Reshaping a minibinder for a butterfly metalloendopeptidase

We begin with a 74-residue minibinder that lays its second and third helices against a largely helical surface of its target, a metalloendopeptidase from Bicyclus anynana. All the structures and outcomes here are computed, so real binding may differ.

Here is the target: GRPTGCYAHVGFSNNRGVHTLNLARPGCMHNMIIIHELLHNLGFFHMQSAYERYNYVRINWANIRQGSAHNFYRMQRSQVNLLGLPYEYQSCMHYSTHAFSINGQPTIVATRSFSGTMGHMVYVTHWDWVRLRRHYNCPGAWNERDMQELKEEVERTRPLMYSSLPQTEAVDKEIESTL

And here is the starting binder: SFMKEVRKLVEELLEIVENSENEEVKSYKNALLQIRFFQKMLNKERAFKIIEKYLMFIKKQIEEILKEEEEANQ

On the binder's second helix, Phe38 sits among the target's Ile35, Leu38, Leu39, Leu42, Trp129 and Leu132, with binder Phe37 and Met41 also against Trp129. The third helix runs past target Ile34, Asn41 and Tyr136. Each round makes one swap in the parent sequence, the best design so far.

We start with M41W, and predicted binding is essentially unchanged. The binder's methionine rests against target Trp129 and Leu150, with a backbone hydrogen bond to Arg133. Tryptophan keeps these, spreads onto Arg133 and Glu149, and hydrogen-bonds to Glu153. The extra contact brings no clear benefit, so Met41 stays.

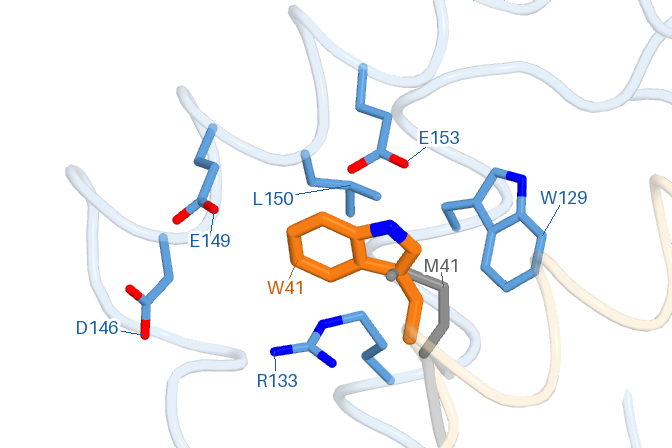
M41W, with the old side chain gray, the new one orange, and target residues including Trp129, Arg133 and Glu153 blue. In every panel, a dashed line is a polar contact in that particular model; the discussion ignores those that don't recur across predictions.

With Q61I, on the third helix, predicted binding is stronger. Glutamine only grazes target Leu23, and isoleucine only grazes Arg25, so the contacts don't explain the gain. Ile61 joins the parent sequence.

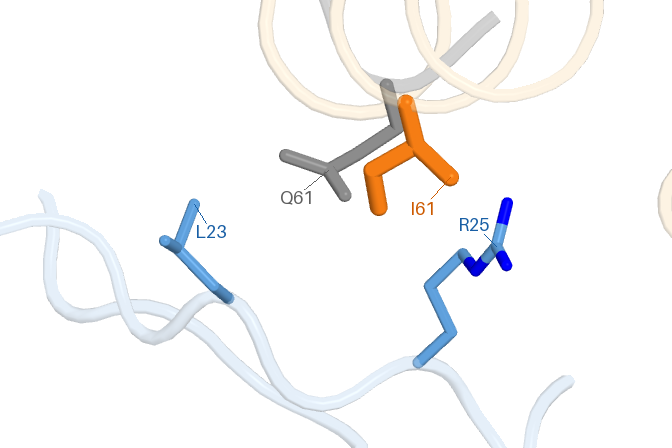
Q61I beside target Leu23 and Arg25.

Next is F37L, and computed binding goes down. From the second helix, the phenylalanine reaches target Trp129, Glu153, Val154 and Met161, whereas leucine holds only Trp129. Leucine is hydrophobic too, but apparently too small to span this patch. We keep Phe37.

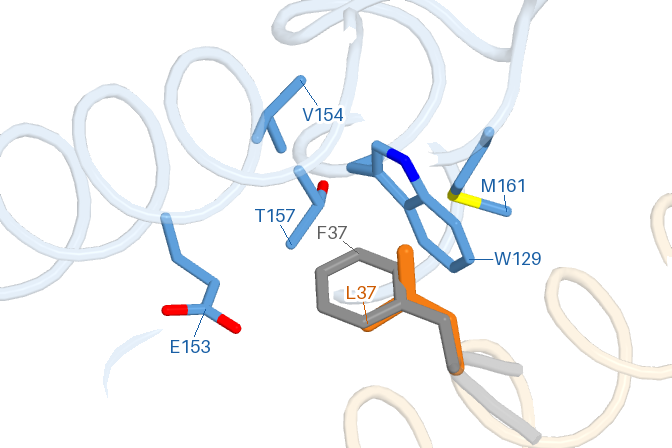
F37L with target Trp129, Glu153, Val154 and Met161.

A31R leaves predicted binding about where it was. This second-helix alanine lies against target Asn31 and hydrogen-bonds to it through the backbone. Arginine also bonds to Asn31 and reaches Ile34, but nearby, binder Ser27 loses a hydrogen bond and Gln34 changes partners. Gains and losses may cancel, and alanine remains.

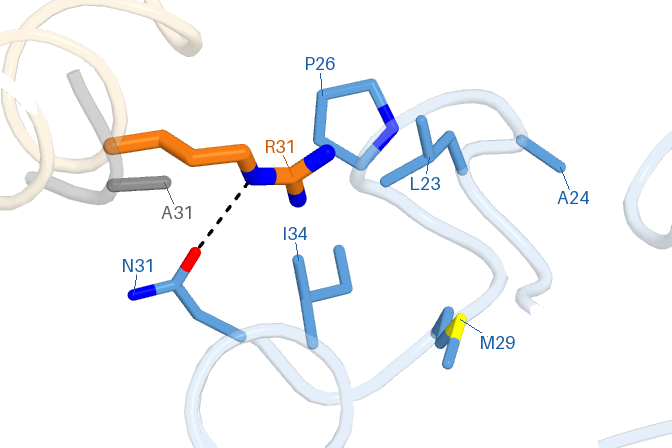
A31R near target Asn31 and Ile34.

After Q34N, also on the second helix, the design is predicted to bind more tightly. Glutamine touches target Ile35, Met161 and Tyr162, hydrogen-bonding to the tyrosine. Asparagine keeps that bond and the Ile35 contact, and trades packing against Met161 for a hydrogen bond to its backbone. Being one carbon shorter may place the amide better between these partners. We carry Asn34 forward.

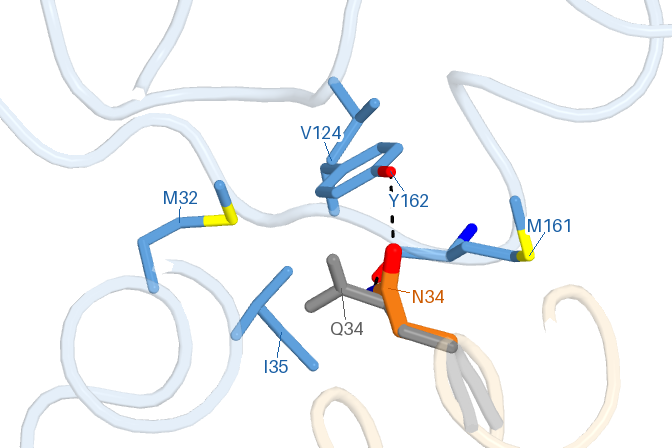
Q34N among target Ile35, Met161 and Tyr162.

I65R makes no real difference to computed binding. The third-helix isoleucine just brushes target Arg25, and arginine finds no lasting partner. Binder Glu24 and Glu68 also lose their salt bridges to Arg25, which suggests those pairs contribute little. The swap is dropped.

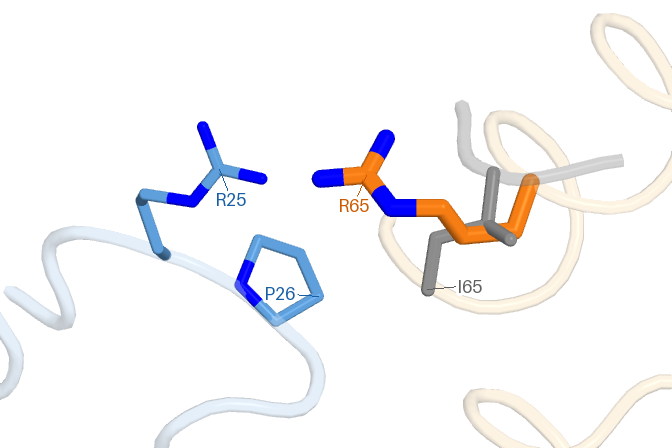
I65R beside target Arg25 and Pro26.

One position back, with E64D, predicted binding is unchanged. Glutamate makes only glancing contact with target Arg25, and the shorter aspartate makes none that persists. There seems little here to lose, and the parent sequence stands.

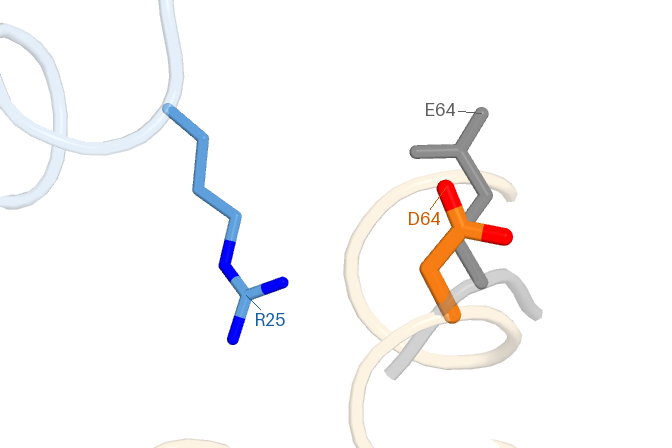
E64D with target Arg25.

Now comes Y54F, and predicted binding is improved. The third-helix tyrosine touches target Leu21, Ile34, Glu37, Leu38 and Asn41, and hydrogen-bonds to Asn41 and the backbone of Glu37 and Leu38. Phenylalanine lacks the hydroxyl and loses those bonds, yet stays against Glu37, Leu38 and Asn41. Elsewhere, binder Asn34 settles against target Met161. Burying a hydroxyl means stripping away its water, and perhaps these bonds never repay that cost. Phe54 enters the parent sequence.

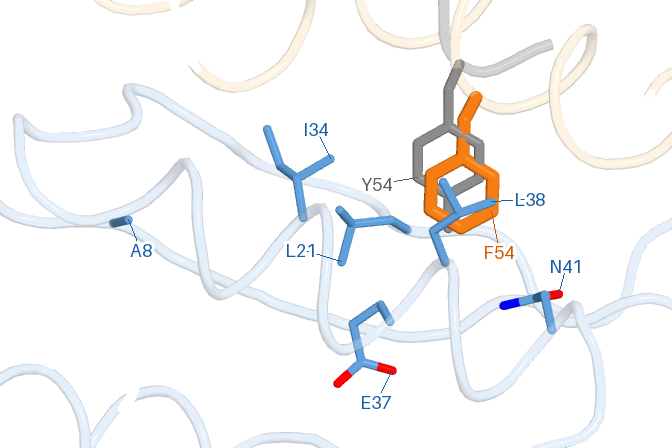
Y54F with target Ile34, Glu37, Leu38 and Asn41.

E24K reverses a charge on the second helix, and computed binding holds level. Glutamate skims target Pro26, while lysine has no stable contact. Binder Ser27 gains hydrogen bonding to target His30, without evident reward. Glu24 stays.

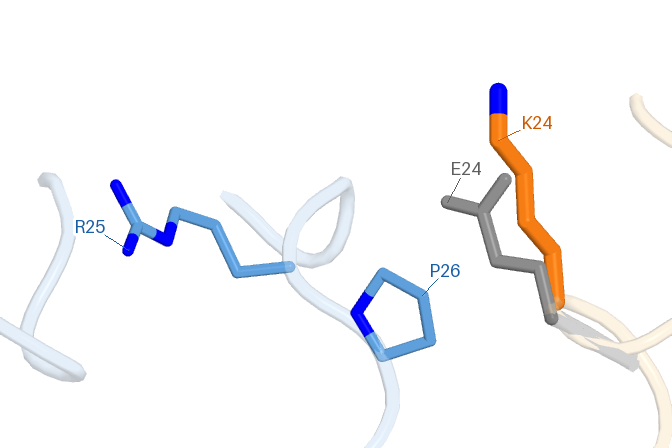
E24K near target Arg25 and Pro26.

F37V is inferior by the score. Valine keeps target Trp129 and finds Thr157, but gives up the ring's contacts with Glu153, Val154 and Met161. Other contacts shift along the helix, with binder Asn30 leaving target Met161. As with leucine, lost reach is the likely cause, and we retain phenylalanine.

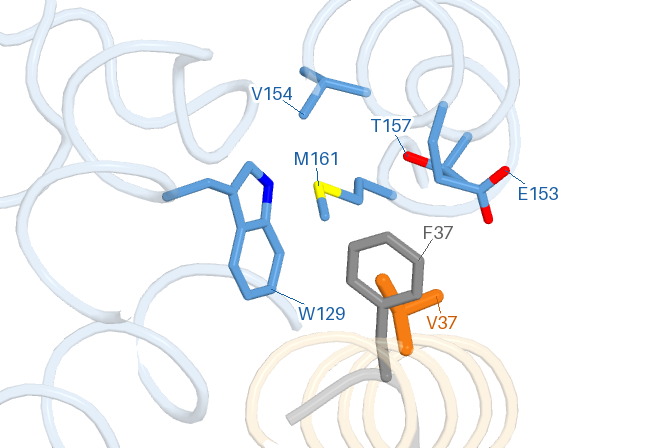
F37V among target Trp129, Val154, Thr157 and Met161.

For E68Q, predicted binding is much the same. This glutamate, late in the third helix, has no regular partner in the parent sequence. Neutral glutamine hydrogen-bonds to target Arg25, but at the edge of an interface, water probably competes well for such a bond. The swap is not kept.

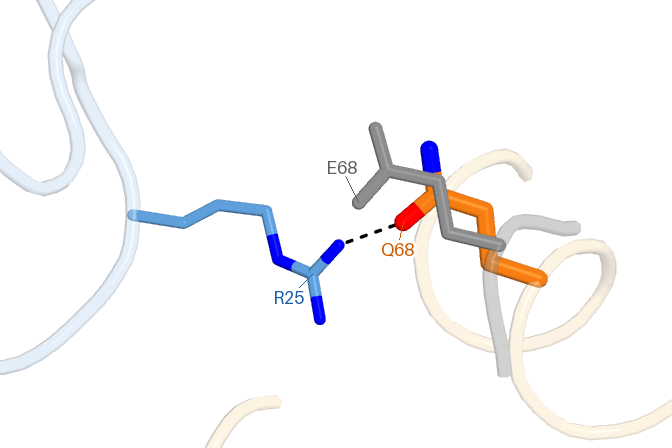
E68Q beside target Arg25.

N30S comes out about equal by the score. On the second helix, asparagine lies against target Asn31 and Met161. Serine keeps Asn31 and hydrogen-bonds to the Met161 backbone, while binder Asn34 loses its own bond there. It looks like a simple handover, and Asn30 remains.

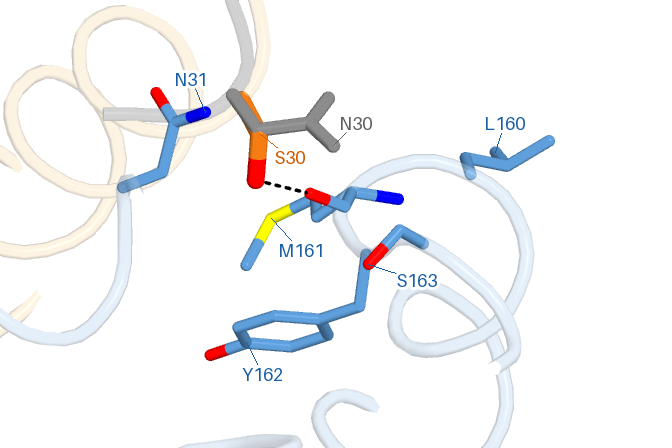
N30S with target Asn31 and Met161.

With R46F, computed binding neither rises nor falls appreciably. Both side chains lean from the third helix onto target Tyr136. An aromatic neighbour could suit that tyrosine, but binder Lys44 and Ala47 lose contact with it, and Lys44 also leaves target Cys138, possibly offsetting any benefit. We keep arginine.

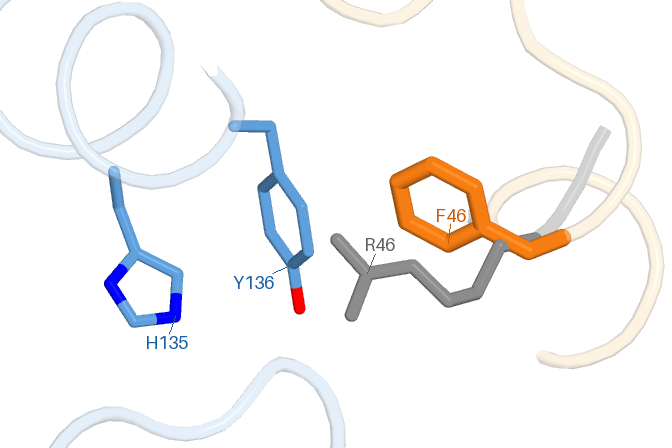
R46F next to target His135 and Tyr136.

The F37I design is predicted to bind more weakly. Of the ring's target partners, isoleucine retains only Trp129, and binder Asn34 loses its hydrogen bond to the backbone of target Met161. Leucine, valine and isoleucine all fall short, suggesting that this site needs the breadth of a flat ring. Phe37 stays.

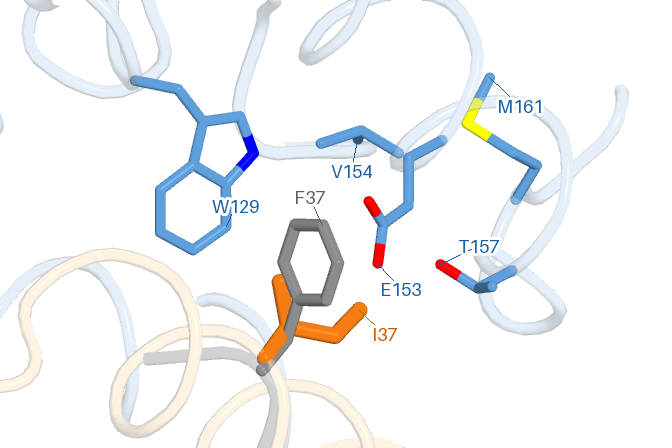
F37I with target Trp129, Glu153, Val154 and Met161.

F57T leaves predicted binding effectively unchanged. In the parent sequence, this third-helix phenylalanine has no consistent target contact. Threonine touches target Leu21, while contacts along the binder's second helix are both made and broken. This ring appears dispensable, but the swap is not adopted.

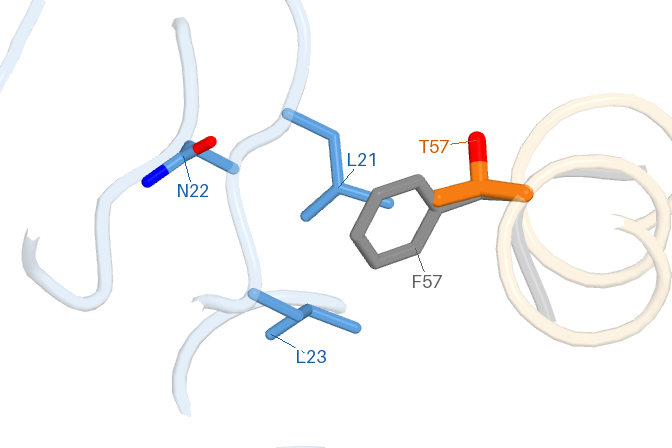
F57T near target Leu21, Asn22 and Leu23.

The best design therefore carries Q61I, Q34N and Y54F, and its predicted binding is far stronger than the starting design's, with a confidently modelled interface.

Here is its sequence: SFMKEVRKLVEELLEIVENSENEEVKSYKNALLNIRFFQKMLNKERAFKIIEKFLMFIKKIIEEILKEEEEANQ

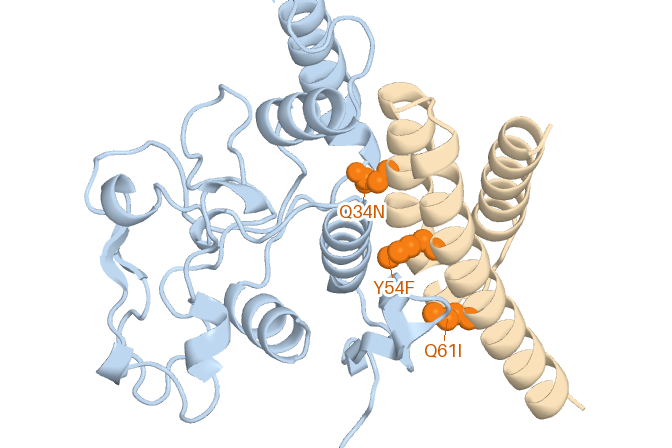
The final complex, with the target pale blue, the binder pale orange, and the side chains changed by Q34N, Y54F and Q61I as orange spheres.

So what does this target want? The predictions favor a hydrophobic centre on the binder's second helix, with Phe37 bridging target Trp129, Val154 and Met161. Binder Phe38, Leu42 and Ile50 cover the neighbouring leucine-rich surface, although no swap tests them, and position 41 accepts methionine or tryptophan. Beside that centre, they favor a short amide at binder position 34, bonding to target Tyr162 and the Met161 backbone, and a ring without a hydroxyl at 54. They also prefer isoleucine to glutamine at 61, for reasons that remain unclear.

They argue against smaller aliphatic side chains at binder position 37, and they offer little reward for adjusting charges or adding hydrogen bonds at the rim around target Arg25.